# Tuning a minibinder against a Mesonia BLUF domain protein

The target is a BLUF domain-containing protein from Mesonia.

Target sequence: MHKAICYVSTVSPGLSQDEIEQILLLSQLKNNNAHINGLLLFSNGSFLQIIEGESSIIDNLWKNINYDRRHFNLIKIFEQDVVQENFEDYHSDFVSINTRYSPVKFQEYLNHIQMLDFSSQTAIKNILNSFVKLN

Starting minibinder: MRLNLLSVLLLVLIEAGYMSSSDNYYTITKENFEKGLAEIRKKYGKDSDEAQDAEEVYKILFE

Predicted structure:
């Protein structure tokens, strides 16, 4: 059973650009090692994150995200069951993107969402478009 | 003046009657968004930047 959670948040005051880059890099490495797919974007003081994977792993990560003091004003936008059509690919692909590397490149995650059911693809694309358009 | 996504969602939650609490996160639902949007229209006016921003986000998330 897989699920996806999407949230936005505000970066906590006092974090340097280097500390934000460390958050992005370490999150990418950790989530890939834990078989978590997703995307972490940072733009204009805000994080947007999508985490997708096995439900118990995602629920545990969500708890850790909630207690992370490096951000606040967390708003969960959706939480839903997801269906992956191809089980031969158990590789997790998590991508972290900072506007410092503009333009934002998340092609690996965009390729992944094409493997998900259409409802999940639509929800994810809508959220990403909102974040890019309004940030 | 246009708001970013996070600011729109926070405004909607405030106007929907969500108060700051000991919970570590808030949840947007279609129901609480619609309540907040109605209050935004009432408070700021239907043609306000606030109402237009919130309507745009509503369409993206729920339509």
């Amino acid at each position: 059973m897989h699920k996806a959670i999407c949230y936005v948040s505000t970066v906590s005051p006092g974090l340097s650009q280097d500390e934000i880059e460390q958050i992005l890099l370490l999150s990418q490495l950790k989530n890939n090692n834990a078989h978590i797919n997703g995307l972490l974007l940072f733009s204009n003081g805000s994080f947007l994150q999508i985490i997708e994977g096995e439900s118990s792993i995602i629920d545990n990560l969500w708890k850790n995200i909630n207690y992370d003091r490096r951000h606040f004003n967390l708003i969960k936008i959706f939480e839903q069951d997801v269906v992956q059509e191809n089980f031969e690919d158990y590789h997790s692909d998590f991508v972290s993107i900072n506007t410092r590397y503009s333009p934002v490149k998340f092609q690996e995650y965009l390729n992944h969402i094409q493997m998900l059911d259409f409802s999940s693809q639509t929800a994810i694309k809508n959220i990403l478009n909102s974040f890019v358009k309004l940030n | 003046m246009r708001l970013n996504l996070l600011s729109v969602l926070l405004l909607v939650l405030i106007e929907a009657g969500y108060m700051s609490s000991s919970d570590n996160y808030y949840t947007i639902t279609k129901e609480n968004f619609e309540k907040g949007l109605a209050e935004i229209r009432k408070k700021y006016g239907k043609d306000s930047d606030e109402a237009q921003d919130a309507e745009e986000v509503y369409k993206i998330l729920f339509e």

All structures and binding changes here are predicted by a model, not measured.

## 1. N4S and L6Y

In the starting binder, our first parent, loop residue N4 rests against the target's N135. L6, in helix 1, nestles among the target's V8, S9, T10 and I75. According to the structural model, N4S with L6Y decreases binding.

The tyrosine keeps leucine's neighbors and adds hydrogen bonds to the target's T10 and N73 backbone. However, S4 lets go of N135, and binder E56 loses its salt bridge to target K133. Those losses may outweigh the gains, and the parent stays.

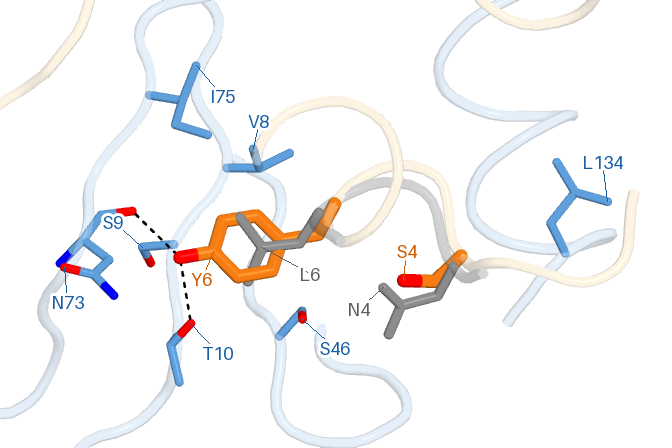
L6Y and N4S near target V8, T10, N73, I75 and L134, with old side chains in gray, new ones in orange and target residues in blue. Here and below, any dashes link polar atoms that lie close in one sampled model; a bond that most other predictions lack is treated as absent in the text.

## 2. L5F and L6Y

L6Y now comes with L5F, which enlarges a helix 1 leucine lying against the target's F131. Compared with the parent, this variant's predicted binding is worse.

F5 meets the target's I77 and I127 instead of F131, and the salt bridge to K133 disappears again. Two adjacent rings may shift how the helix sits.

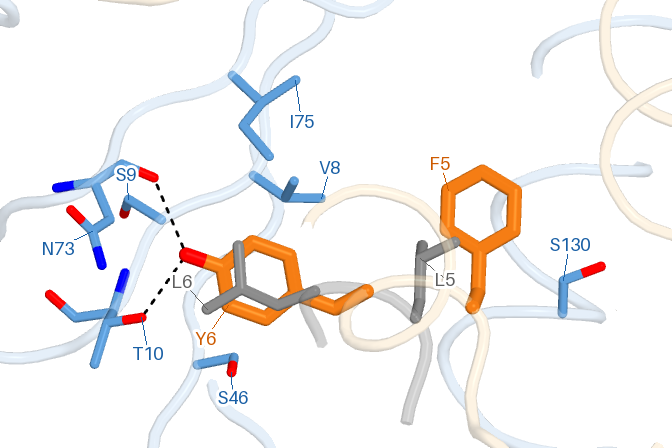
L6Y and L5F with target V8, T10, N73, I75 and S130.

## 3. N4L, L5M, L10H and I60T

Besides N4 and L5, this variant changes L10, which touches the target's N73 and I75, and helix 3's I60, which touches the target's N126 and S130. The combination is predicted to hurt binding.

M5 reaches the target's S130, F131 and L134, but H10 only grazes its neighbors, and position 60 loses a backbone hydrogen bond to N126. Either loss could contribute.

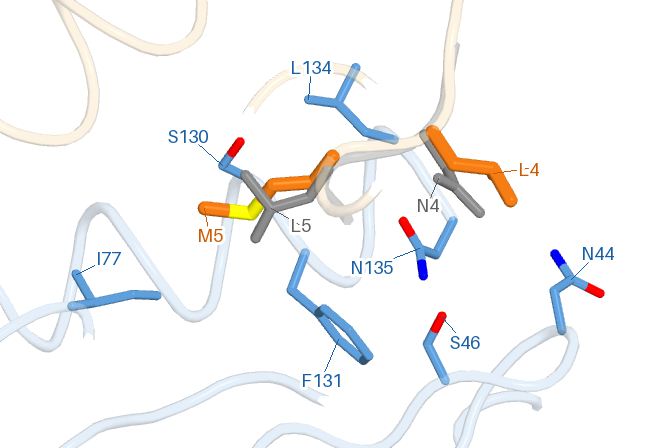
L5M and N4L with target S130, F131, L134 and N135.

## 4. L5S, L10R, N24Y and I60L

L5S and L10R make two interface leucines polar, I60L reshapes the side chain beside target N126, and N24Y enlarges a loop residue that skims the target's N66, Y67 and L74. The predicted effect is much weaker binding.

The model cannot place this binder reliably. Stripping hydrophobic surface from helix 1 is a plausible cause, but there are no dependable contacts to check.

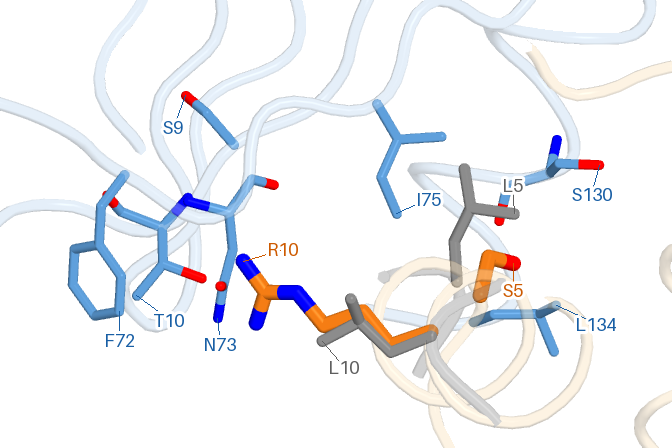
L5S and L10R, laid onto the parent's pose, near target N73, I75, S130 and L134.

## 5. L3Y, N4S, L6Y and Y25I

N4S and L6Y return with two additions. L3 brushes the target's L134, while Y25, on the binder's strand, lies against the target's W62, N66, L74 and K76. According to the model, these mutations decrease binding.

Y3 finds no lasting partner, and I25 keeps only N66 and L74. Binder N24 gains contacts with target F72 and N73, apparently too little to offset losses that again include the K133 salt bridge.

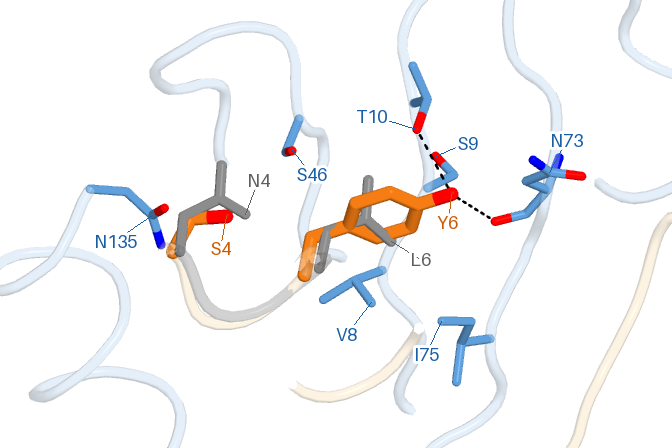
L6Y and N4S with target V8, T10, N73, I75 and N135.

## 6. L6Y and I60A

Here L6Y is paired with I60A, which trims the side chain touching the target's N126 and S130. Against the parent, predicted binding is judged about equivalent, so neither mutation is kept.

Y6 hydrogen bonds to the target's T10 and N73, and A60 still holds N126. Unlike in the earlier L6Y variants, the K133 salt bridge survives, which may help explain why tyrosine is tolerated here.

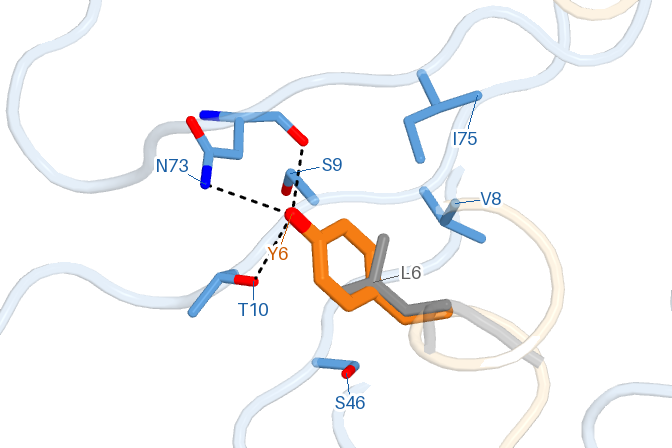
L6Y among target V8, S9, T10, S46, N73 and I75.

## 7. L6K and T27N

L6K puts a charge where leucine meets the target's V8 and I75, and T27N alters a strand residue in light contact with the target's K76. The change is predicted to hurt binding badly.

No reliable binding arrangement emerges. Burying lysine among hydrophobic side chains is usually costly, making L6K the likelier culprit, though T27N cannot be excluded.

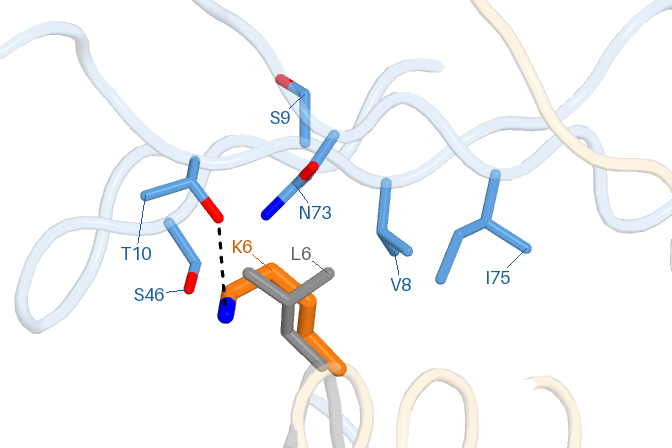
L6K with target V8, S9, T10 and I75.

## 8. L3Y, N24W, Y26F and I28W

L3 and N24 make only glancing contacts, but Y26 and I28 both touch the target's I75. Their backbones also hydrogen bond to the target's strand, Y26 at L74 and K76, and I28 at K76. With all four mutations, the expected effect is far weaker binding.

The binder's placement is again uncertain. A bulky tryptophan at position 28 might obstruct strand pairing, but nothing isolates it.

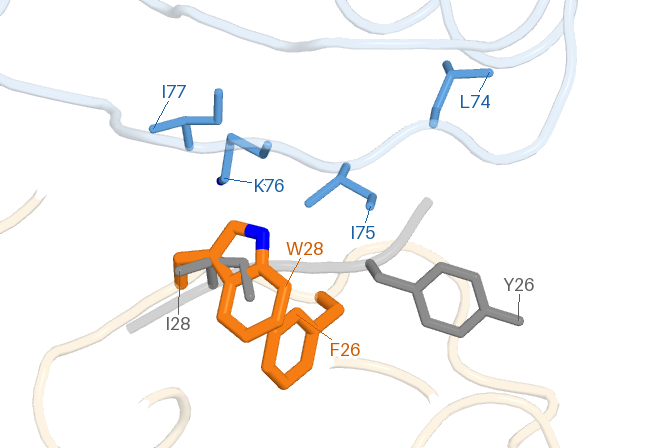
I28W and Y26F, laid onto the parent's pose, beside target L74, I75, K76 and I77.

## 9. N24Q, Y25M, E56M and I60H

N24Q and Y25M alter the segment facing the target's N66 and L74. E56M removes the charge paired with target K133, and I60H changes the neighbor of target N126 and S130. According to the model, binding is essentially unaffected, and the parent stays.

Q24 hydrogen bonds to the backbones of N66 and L74, while M25 touches target W62 and L74. The new bonds may compensate for the missing salt bridge.

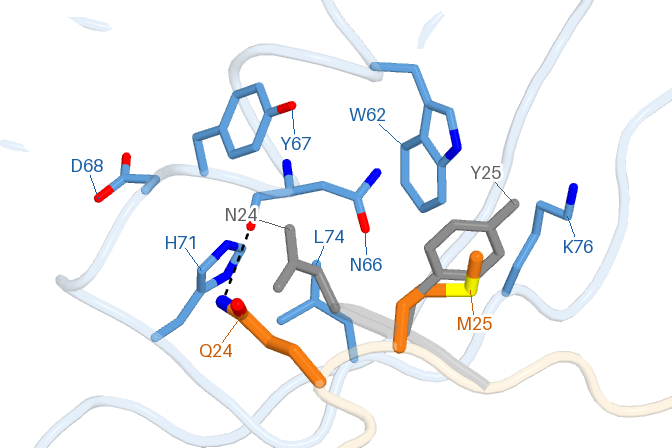
Y25M and N24Q with target W62, N66, Y67, L74 and K76.

## 10. L5A, L6N, N24M and Y26W

L5A and L6N replace the leucines facing the target's F131 and I75, while N24M and Y26W add bulk near the target's L74. Set against the parent, the variant's predicted binding is far worse.

Strand pairing survives, and N6 hydrogen bonds to the target's S9 backbone and S46. But A5 loses F131 and N6 loses I75, suggesting that polar bonds are a poor substitute for this hydrophobic contact.

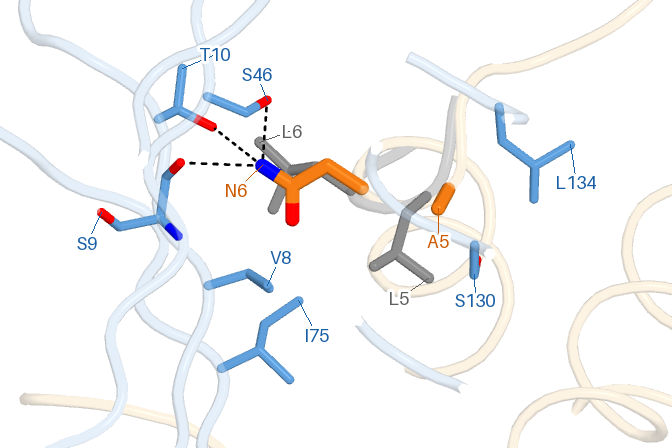
L6N and L5A with target V8, S9, S46, I75 and L134.

## 11. L5V, L6Q, Y25I and T27M

The same leucines become valine and glutamine, while Y25I and T27M change two strand residues beside the target's K76. In the model, this set hurts binding.

M27 settles against K76, and binder N24 gains hydrogen bonds to the target's backbone. However, V5 scarcely reaches target F131, Q6 loses target I75, and the K133 salt bridge breaks. Looser helix contacts probably outweigh the gains around the strand.

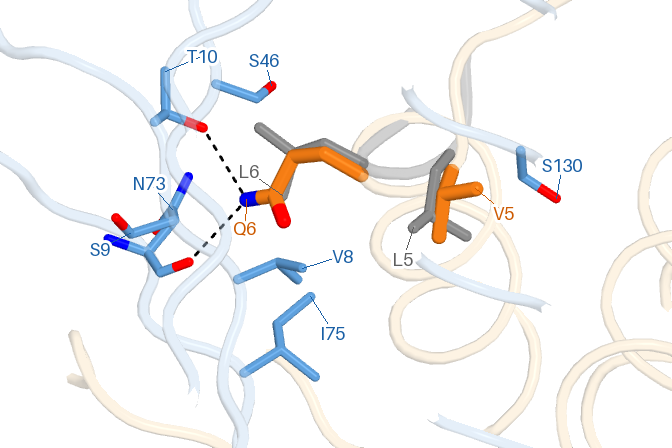
L6Q and L5V with target V8, T10, N73, I75 and S130.

## 12. L10K and L13I

Both of these helix 1 leucines touch the target's I75, and L10 also meets its N73. The computed effect of L10K with L13I is weaker binding.

I13 retains I75, but K10 only skims the surface. Binder Y26 also slips off I75, and the K133 salt bridge is lost. Changes that distant hint at a shift in how the whole binder sits.

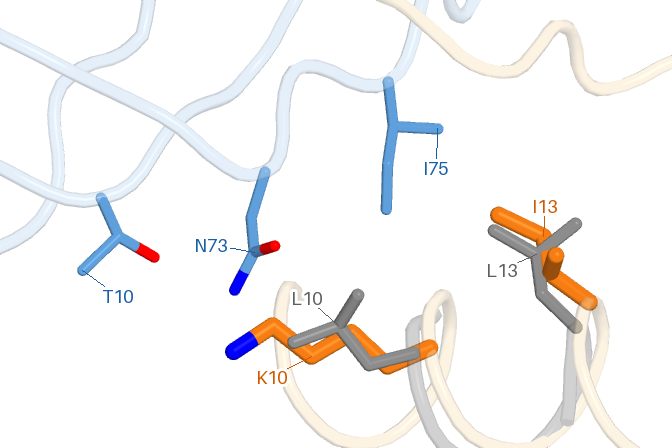
L10K and L13I with target T10, N73 and I75.

## 13. L5F, L10V, L13I and T27E

L5F enlarges the residue facing target F131, L10V and L13I reshape two contacts with target I75, and T27E places an acid near target K76. According to the model, binding decreases sharply.

E27 does form a salt bridge with K76, but the one to K133 goes. F5 moves to the target's I127 and S130, and binder L6 and Y26 lose I75. Valine and isoleucine suit helices less well than leucine and may disturb this face.

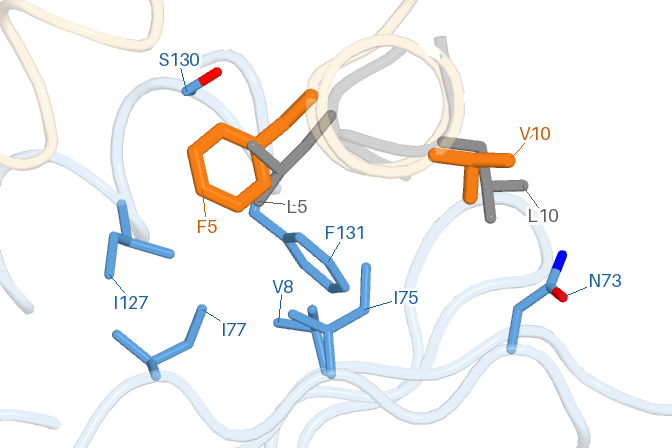
L5F and L10V with target I75, I77, I127, S130 and F131.

## 14. N24I and V57D

N24I makes the loop near the target's N66 and Y67 more hydrophobic, and V57D charges a helix 3 residue that just reaches the target's L134. Relative to the parent, modelled binding is judged far worse.

I24 sits against N66 and Y67, but D57 merely brushes target S130, and binder L5 loses target F131. Aspartate may unsettle the packing of the binder's helices, though it is not tested alone.

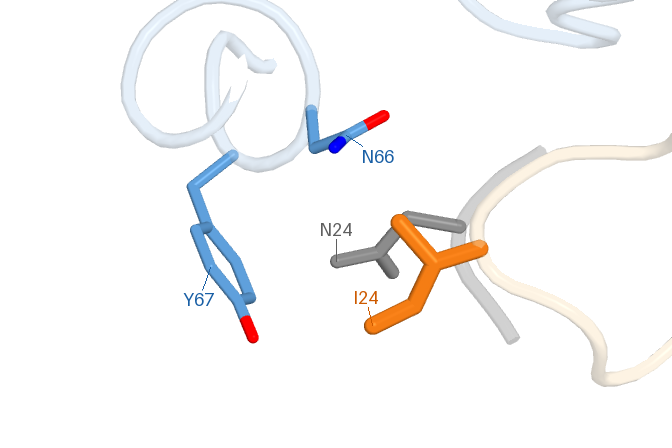
N24I beside target N66 and Y67.

## 15. L6V, L10S, N24V and L61F

L6V and L10S shrink two residues covering target I75. N24V changes the loop near target N66, and L61F enlarges a helix 3 contact with target I127. Together they are predicted to hurt binding.

F61 additionally reaches the target's I77, but V6 keeps only target V8, and S10 makes little contact. Reduced coverage of I75 is a plausible cause.

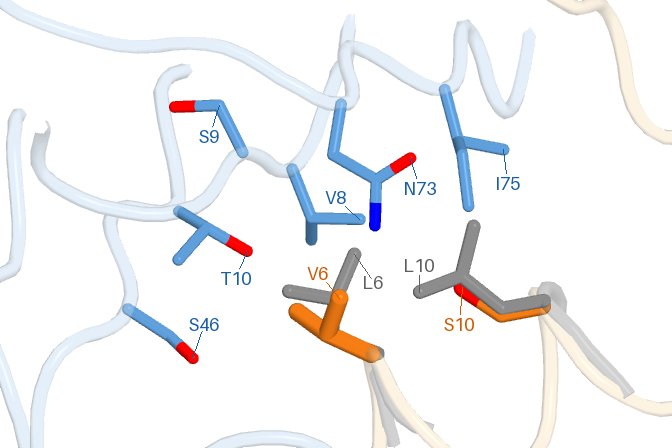
L6V and L10S with target V8, T10, N73 and I75.

## 16. Y25V and E63Q

Y25V removes the ring lying against the target's W62, N66, L74 and K76. E63Q neutralizes the binder's last side chain, which has no stable target contact. The predicted effect is stronger binding, and this variant becomes the parent.

V25 keeps N66 and L74, while binder N24 now touches target F72 and hydrogen bonds to the N73 and L74 backbones. Valine favors strands and may let the adjoining loop settle closer, as isoleucine appeared to in variants 5 and 11. Q63 stays off the interface, but a contribution from its changed charge cannot be excluded.

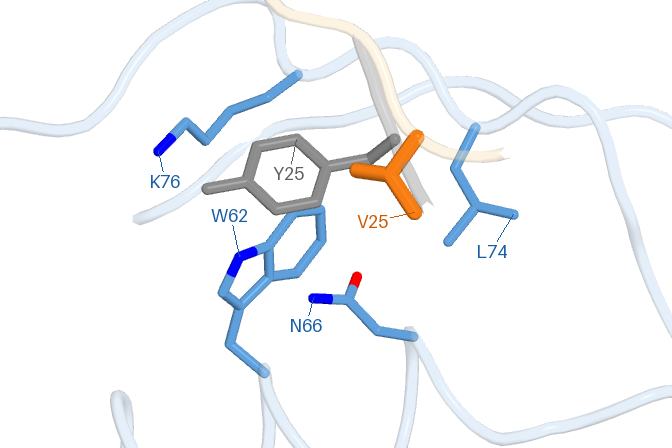
Y25V with target W62, N66, L74 and K76.

## 17. L5F and L13F

On the new parent, phenylalanines replace the leucines touching the target's F131 and I75. According to the model, the pair greatly decreases binding.

F5 trades F131 for target I127. F13 keeps I75, but binder L9 loses target I77. The added bulk may prevent helix 1 from seating closely.

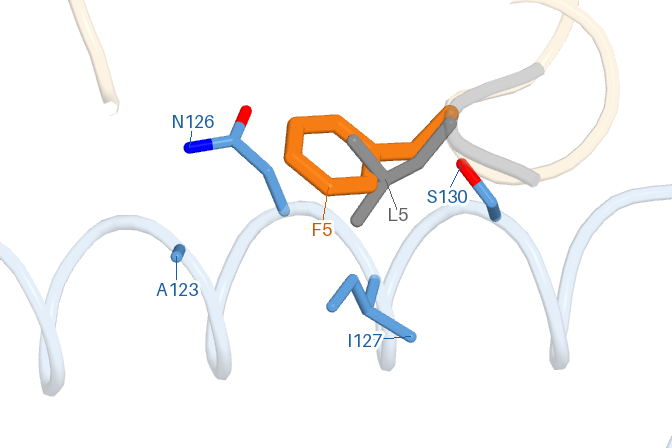
L5F near target A123, N126, I127 and S130, with the parent laid onto the variant's pose.

## 18. N4S, L5F, L10Q and I60A

In this parent, N4 brushes the target's L134 and N135. L5 touches target F131, L10 touches target N73 and I75, and I60 touches target N126 and S130. Changing all four is predicted to help binding, and they are carried forward.

F5 now nestles among the target's V8, I77, S130, F131 and L134, with a backbone hydrogen bond to N135. S4 and Q10 make only light contact, A60 keeps N126, and binder E56 presses against target K133. In the earlier L5F variants, the ring met I127 instead. A smaller residue at position 60 may allow this different fit, though no single mutation can take the credit.

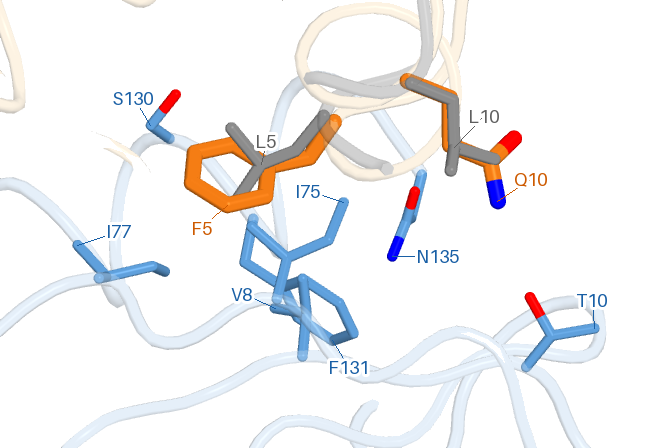
L5F and L10Q with target V8, I75, I77, S130, F131 and N135.

## 19. L9I and Y26F

L9I reshapes a helix 1 residue touching the target's I75 and I77. Y26F removes a hydroxyl from the residue whose backbone pairs with the target's L74 and K76. Compared with the parent, predicted binding is far worse, so neither is kept.

F26 preserves the pairing, but I9 loses I77, and binder N24 loses its hold on target F72 and N73. These losses may matter, although the contacts do not fully explain so large a drop.

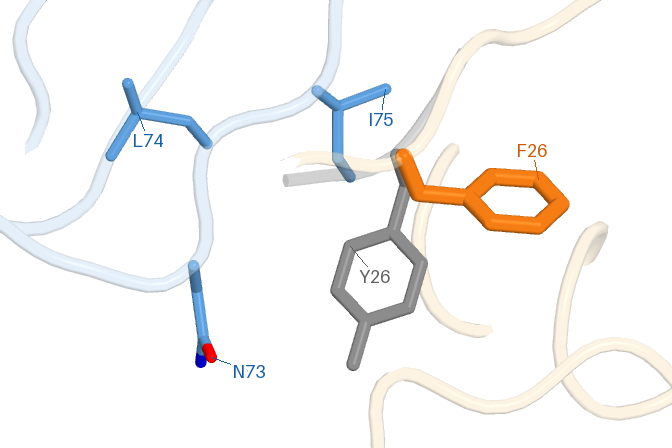
Y26F beside target N73, L74 and I75.

## What this target wants from a binder

The best design is variant 18, which carries N4S, L5F, L10Q, Y25V, I60A and E63Q. Its predicted binding is far better than the starting design's, and its interface is modelled with confidence.

Final sequence: MRLSFLSVLQLVLIEAGYMSSSDNVYTITKENFEKGLAEIRKKYGKDSDEAQDAEEVYKALFQ

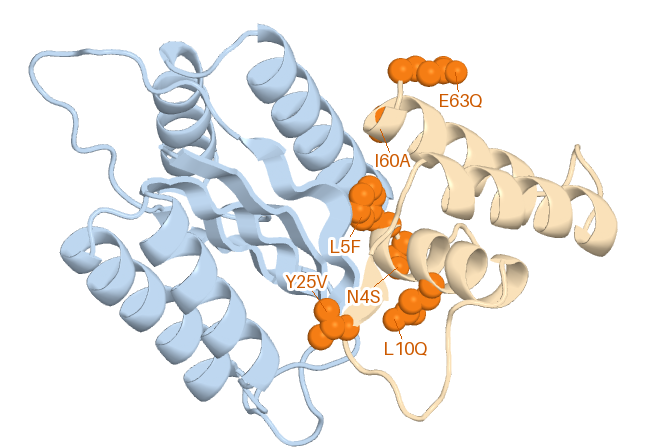
The final complex, with the target in pale blue, the binder in pale orange and side chains that differ from the start as orange spheres.

The predictions favor a hydrophobic helix face over the target's V8, I75, I77 and F131. Leucine suits binder positions 6, 9 and 13. Phenylalanine at position 5 depends on context: it is favored in the design with S4, Q10 and A60, where it reaches V8, F131 and L134.

They also favor a strand that pairs with the target's L74 and K76 through the backbones of binder N24, Y26 and I28, with a compact valine at position 25. On helix 3, acidic E56 pairs with target K133, small A60 meets target N126, and hydrophobic L61 covers target I77 and I127.

The mutations all came in groups, so the warnings are inferences. The predictions argue against small, charged or amide side chains at position 6, shrinking position 5, swapping helix 1 leucines for valine or isoleucine, adding bulk at 13 or 28, and placing a charge at 57. Extra hydrogen bonds or salt bridges seldom appear to repay lost hydrophobic contact.